Interviewer: The target is a DNA packaging protein of the QLRG family from Weissella, possibly a single domain of it.

Target sequence: MTDEVYSDILKLVKQNLRIVFNDEDDILKTMIQSADRTVRHAVGTQESFFVDNPSYVLAILKLTANDYLNRSATTDVNLYKTPTGYNDLILEMKADYMVWEQNNGTITEVR

Starting minibinder: SMKRLITFIKLYKILMRFMKKSPKHKKEVKKAQKEFKKVMKEIRKEMKKNGGKLTRKEFKKFRKSLAKILAEMLRVLN

Structure prediction before any mutation:
Amino acid sequence: MTDEVYSDILKLVKQNLRIVFNDEDDILKTMIQSADRTVRHAVGTQESFFVDNPSYVLAILKLTANDYLNRSATTDVNLYKTPTGYNDLILEMKADYMVWEQNNGTITEVR
Amino acid sequence: SMKRLITFIKLYKILMRFMKKSPKHKKEVKKAQKEFKKVMKEIRKEMKKNGGKLTRKEFKKFRKSLAKILAEMLRVLN
């Protein structure tokens, strides 16, 4: 993820959550990075699939917002709920990745 | 840049698809469509004035306008 894409995602997350201050930007960055790894592990390994990919950006936005709202800095009960529409985005990206790989990436034979 | 602006436009299209899955969001759909159409008309107008280009300042302005629409749509789906 480039710094410019990171900046856009951070701004969108903060606007979505109505965050006006910058004091949590380091925590948000960590959550965005964690969401990035989670999405990539679920979809595929080739970086170029994710360049200019709106479904990837939206999946990160949904995971980050969910983790922020459910961040447990205390011993309170954690809410284990996937964000609405996240699984649909992942399934669609998995299917898109398979088609994209045939046309633009290295085709990997599955045994 | 133009790629980042196009990404925001594509985000709108995905979120609109999700919002349309439920008829309970009809008012929010119409509001988002109205605001998106206004932003797109303004983009086309400025590109005509600038010979098919946008300035760096205009790219930032339009991304901000789209981000406001996207944030409201994300809250509707939350």

Designer: The structures are models, and every verdict on whether a swap helps, hurts or preserves binding comes from computation rather than measurement.

Interviewer: What does R4→T do in the binder's first helix?

Designer: Predicted binding is reduced. R4 lies against the target's E4 and forms a salt bridge with its D8, while the threonine design cannot be placed reliably. A short, neutral side chain probably cannot serve that acidic patch. The starting design remains the parent.

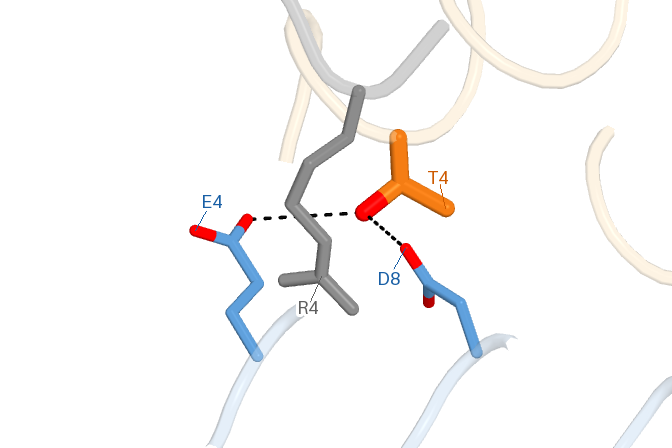
R4→T near the target's E4 and D8, with the old side chain gray, the new one orange and target residues blue. Dashes in these pictures mark polar contacts in a single prediction; a bond that most other predictions lack is treated as absent in the text.

Interviewer: And E72→H, in the third helix?

Designer: Computed binding is essentially unchanged. E72 only grazes the target's R18, and histidine makes no lasting contact, so there seems to be little to lose. The parent keeps E72.

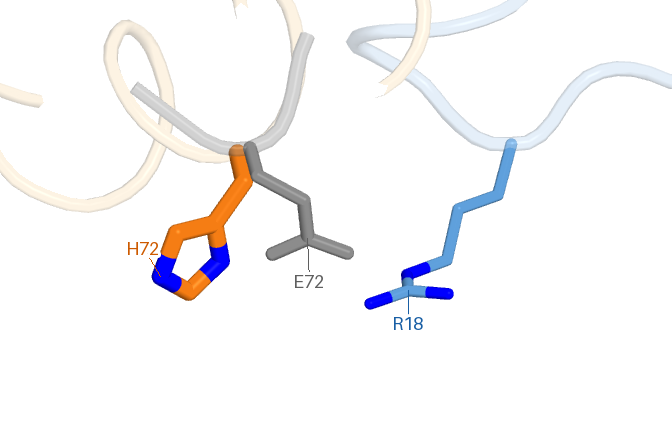
E72→H beside the target's R18.

Interviewer: How does L74→K fare in the same helix?

Designer: It ranks far lower and is dropped. L74 rests against the target's N16, and with lysine the model finds no convincing binding position. The target's L12, L58 and L61 are nearby, so a charge may be poorly accommodated here.

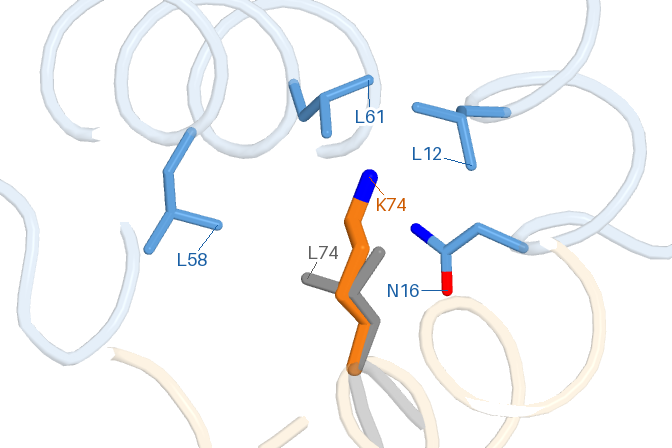
L74→K laid onto the parent's pose, with the target's L12, N16, L58 and L61.

Interviewer: What about its neighbor, R75→K?

Designer: That is a large predicted loss, so R75 stays. The arginine hydrogen-bonds to the backbone of the target's Q15 and N16 and leans on its R18, despite their like charges. Lysine leaves the pose uncertain. It preserves the charge, which suggests that arginine's reach and broad hydrogen-bonding head are what count.

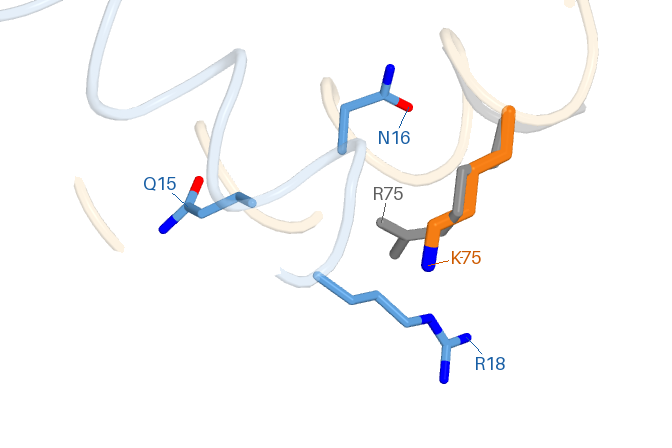
R75→K with the target's Q15, N16 and R18.

Interviewer: What happens with K21→F + R75→L?

Designer: Computed binding falls sharply, and neither swap is kept. Phenylalanine cannot form K21's salt bridge to the target's D88, leucine cannot donate R75's hydrogen bonds, and no dependable pose emerges. With both changed together, the cost at position 21 is unknown.

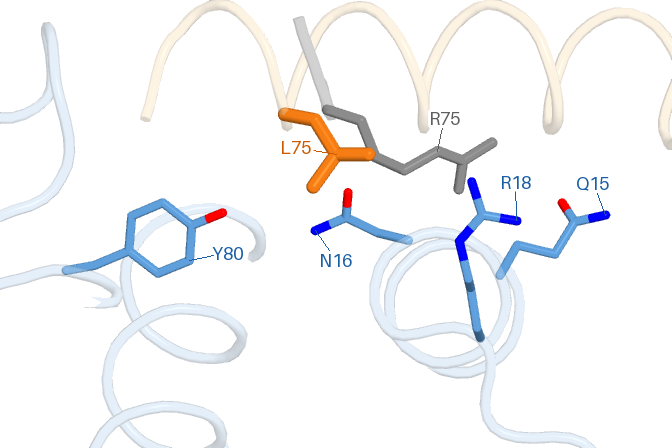
The R75→L part of the pair, with the target's Q15, N16, R18 and Y80.

Interviewer: And I14→G, back in the first helix?

Designer: This design is expected to be a weaker binder and is set aside. I14 covers the target's P54 and L58, whereas the glycine version has no clear placement. Removing the side chain likely exposes that nonpolar patch and may also loosen the helix.

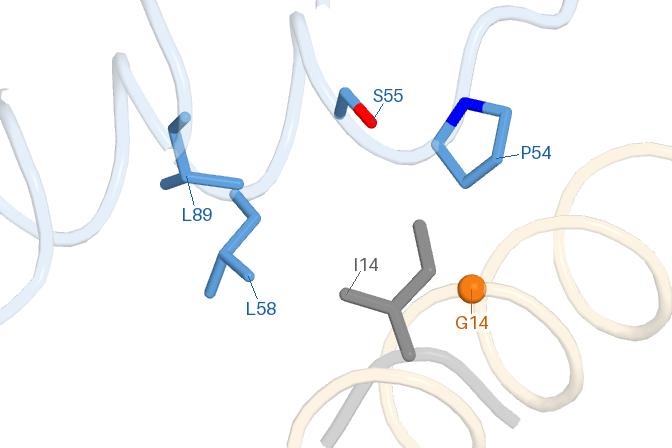
I14→G facing the target's P54, S55, L58 and L89.

Interviewer: How does L74→R compare with the parent?

Designer: Predicted binding is greatly reduced. As with lysine, the leucine's fit against the target's N16 gives way to an unresolved pose. Both results suggest that a long, positive side chain suits this spot badly. L74 stays.

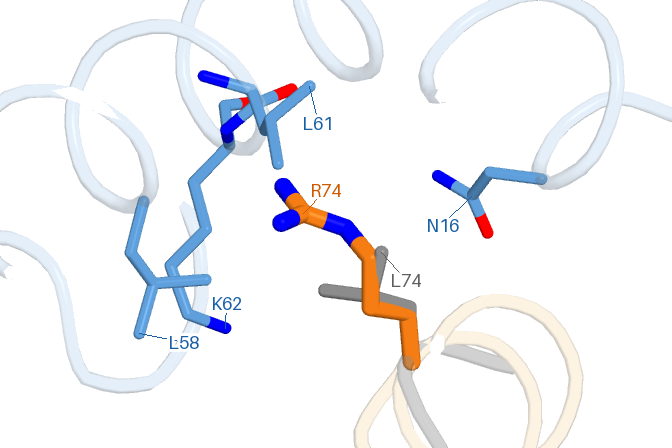
L74→R laid onto the parent's pose, with the target's N16, L58, L61 and K62.

Interviewer: What about N78→Q, at the binder's very end?

Designer: It ranks higher and becomes the parent. N78 has no persistent contact, but glutamine, one carbon longer, brushes the target's N16, L17, L69 and T84. Elsewhere, the binder's R63 gains a salt bridge to the target's D8, and R75 settles against the target's N16. The extra reach may help seat the third helix.

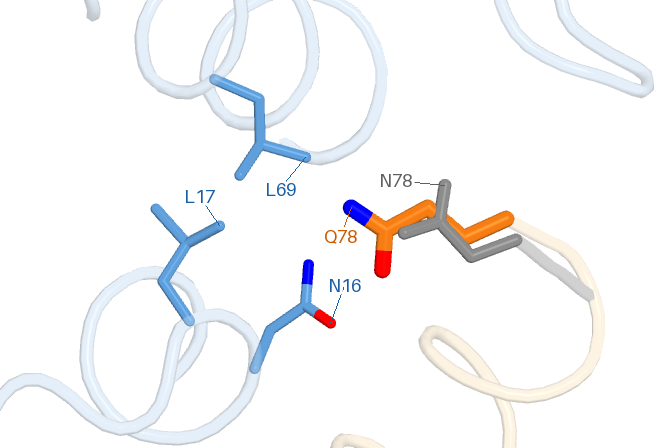
N78→Q with the target's N16, L17 and L69.

Interviewer: On that parent, what does R75→V do?

Designer: Computed binding goes down steeply, and the swap is discarded. Valine's side chain cannot hydrogen-bond to the target's backbone at Q15 and N16, and it is probably too short to lie along R18. The model no longer docks the binder with any certainty.

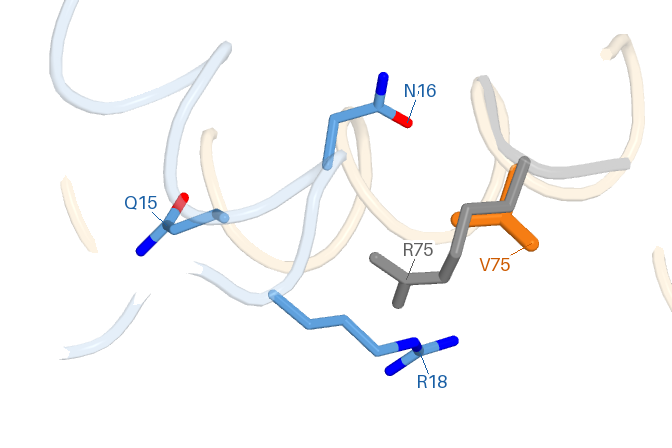
R75→V with the target's Q15, N16 and R18.

Interviewer: And L11→I, in the first helix?

Designer: Predicted binding is improved, and I11 is carried forward. Both side chains nestle against the target's P54, V57 and L58. The binder's T7 now meets P54 too, while R75 loses its close fit against the target's N16. Isoleucine's branching may suit the patch better, though the contacts do not settle why.

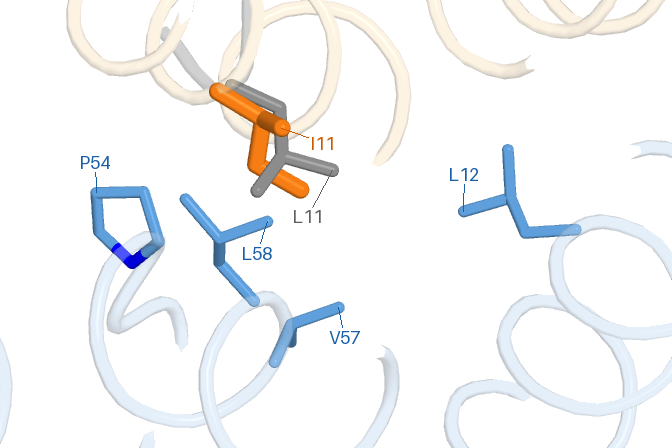
L11→I among the target's L12, P54, V57 and L58.

Interviewer: What comes of R17→Y?

Designer: A much weaker binder is expected, so the parent stands. R17 forms a salt bridge with the target's E92, and tyrosine finds no stable partner. The binder's A67 picks up the target's L12, and K68 makes a backbone hydrogen bond with its Q15, but these apparently cannot replace the charge pair.

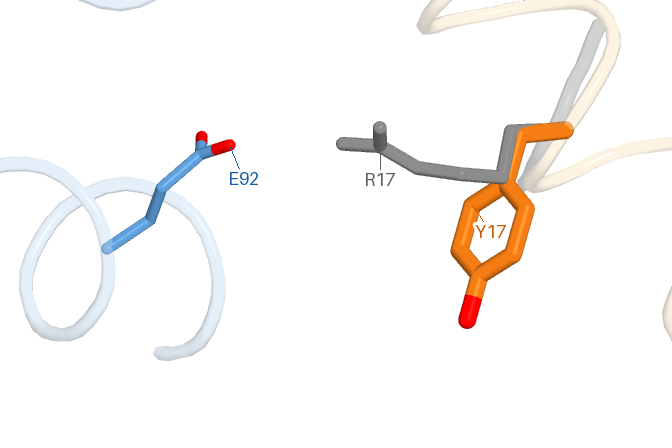
R17→Y opposite the target's E92.

Interviewer: How about A71→G, in the third helix?

Designer: That is a predicted gain, giving a new parent. Alanine sits against the target's Q15, while glycine just skims Q15 and N16. The binder's A67 now contacts the target's K11, and R63 also approaches that lysine despite the like charge. Losing the methyl group may let the helix settle closer.

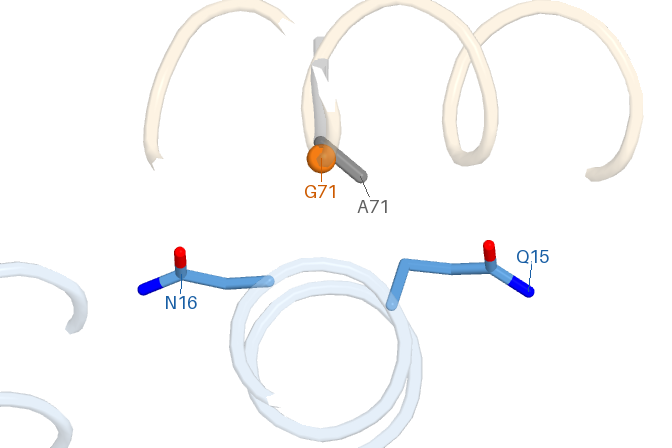
A71→G beside the target's Q15 and N16.

Interviewer: And L15→A, in the first helix?

Designer: It ranks about level, and the parent keeps L15. Leucine presses on the target's L58, which alanine hardly reaches. The binder's I14 gains the target's S55, while K3, T7 and A67 lose their respective contacts with the target's D52, P54 and K11. Those contacts seem individually dispensable.

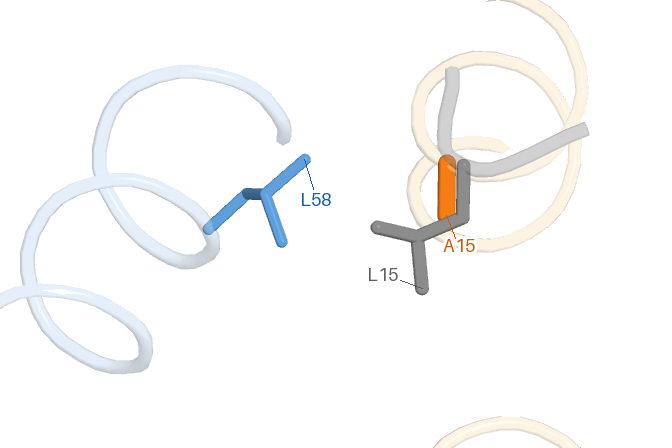
L15→A next to the target's L58.

Interviewer: What does F8→L do?

Designer: Predicted binding drops a long way, so F8 stays. Its ring spans the target's D8 and L12, whereas leucine meets only L12. The binder's R63 and A67 also draw away from the target's K11. Leucine's shape may sit awkwardly here and shift the third helix.

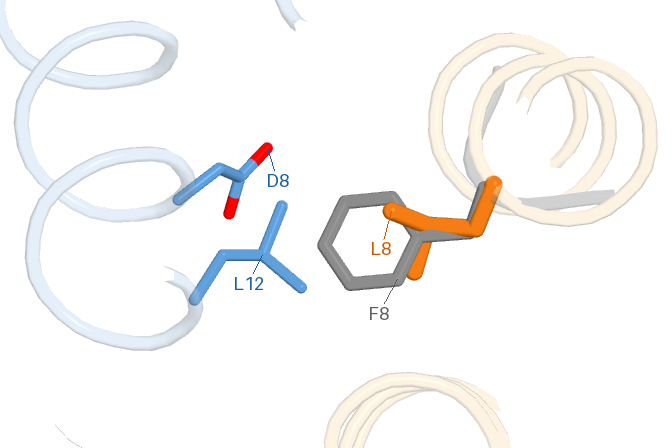
F8→L with the target's D8 and L12.

Interviewer: And L77→R, near the end of the third helix?

Designer: Computed binding holds steady, and the swap is not adopted. L77 has a backbone hydrogen bond with the target's T84. Arginine instead lightly touches the target's Y80, while the binder's Q78 moves against T84, perhaps making an even trade.

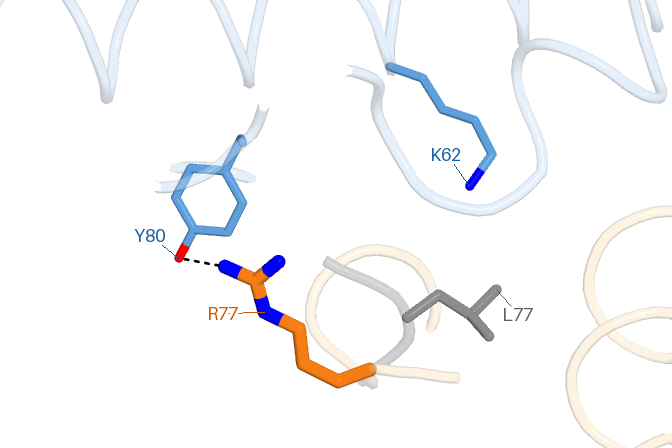
L77→R with the target's K62 and Y80.

Interviewer: What about I14→L + F18→E, both in the first helix?

Designer: Computed binding goes up, and both enter the parent. L14 keeps isoleucine's contacts with the target's P54 and L58 and adds S55. F18 lies across the target's G85, D88 and L89, whereas E18 forms a salt bridge with its K62. Wider nonpolar coverage and a new charge pair could each help, but neither swap is tested alone.

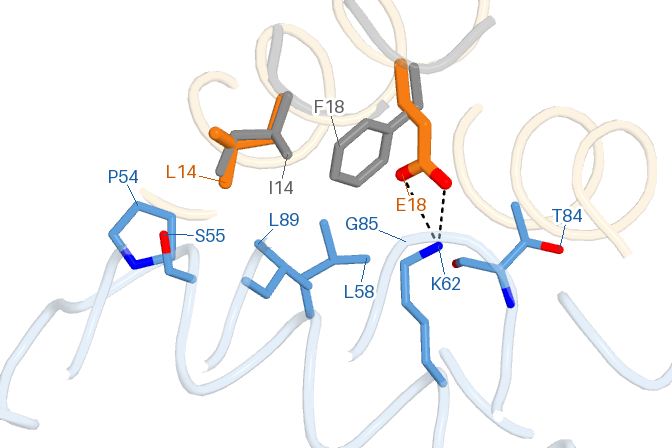
I14→L + F18→E with the target's P54, S55, L58, K62, T84, G85 and L89.

Interviewer: How does F8→M fare?

Designer: Predicted binding is about the same, and F8 is retained. Methionine gives up the ring's contact with the target's D8 and only grazes L12, and the binder's R63 loses its salt bridge to D8. The contacts do not explain why methionine is tolerated when leucine, on an earlier parent, is not. Its flexible, unbranched chain may adapt more easily.

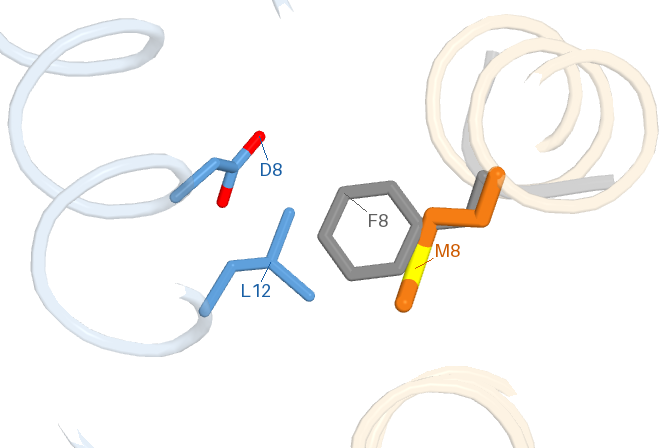
F8→M with the target's D8 and L12.

Interviewer: And K10→L, also in the first helix?

Designer: The ranking hardly moves, so K10 remains. Either side chain rests on the target's P54, suggesting that lysine contributes through its carbon chain more than its charge.

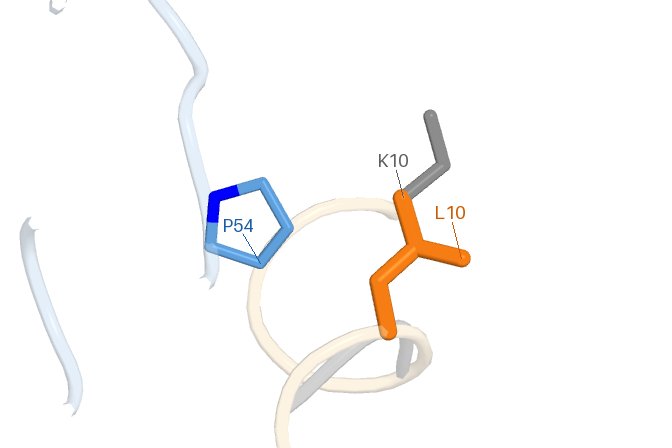
K10→L beside the target's P54.

Interviewer: Which design is best overall?

Designer: The one carrying L11→I + I14→L + F18→E + A71→G + N78→Q. It ranks far above the start, with a confidently modelled interface in which Q78 hydrogen-bonds to the target's N16.

Final sequence: SMKRLITFIKIYKLLMREMKKSPKHKKEVKKAQKEFKKVMKEIRKEMKKNGGKLTRKEFKKFRKSLAKILGEMLRVLQ

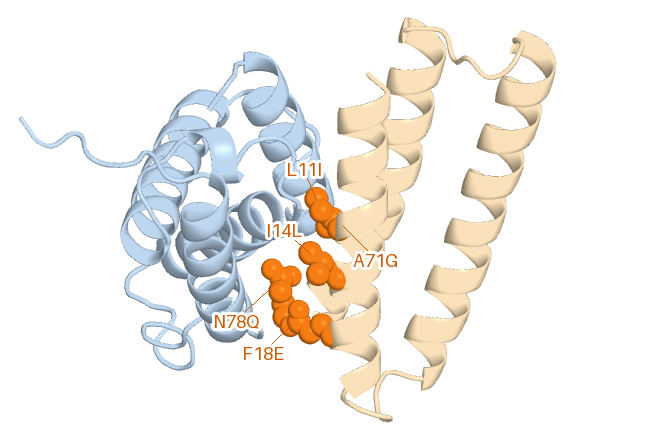
The final complex, with the target pale blue, the binder pale orange and side chains that differ from the start as orange spheres.

Interviewer: So what does this target want from a binder?

Designer: The predictions favor a first helix with a nonpolar middle and charged flanks. Binder I11 and L14 cover the target's patch around P54, V57 and L58, and F8 lies over its D8 and L12. On the flanks, R4 pairs with the target's D8 and R17 with its E92. E18 and K21 add salt bridges to the target's K62 and D88, though their separate value is untested.

From the third helix, the predictions favor arginine at 75 to hydrogen-bond to the target's Q15 and N16 backbone, leucine at 74 against N16, glycine at 71 beside Q15, and glutamine just beyond the helix at 78. Binder positions 10, 15, 72 and 77 tolerate the swaps tried.

They argue against a positive charge at 74, glycine at 14, leucine at 8, and giving up the arginines at 4, 17 or 75. At 75, even lysine brings a large predicted loss.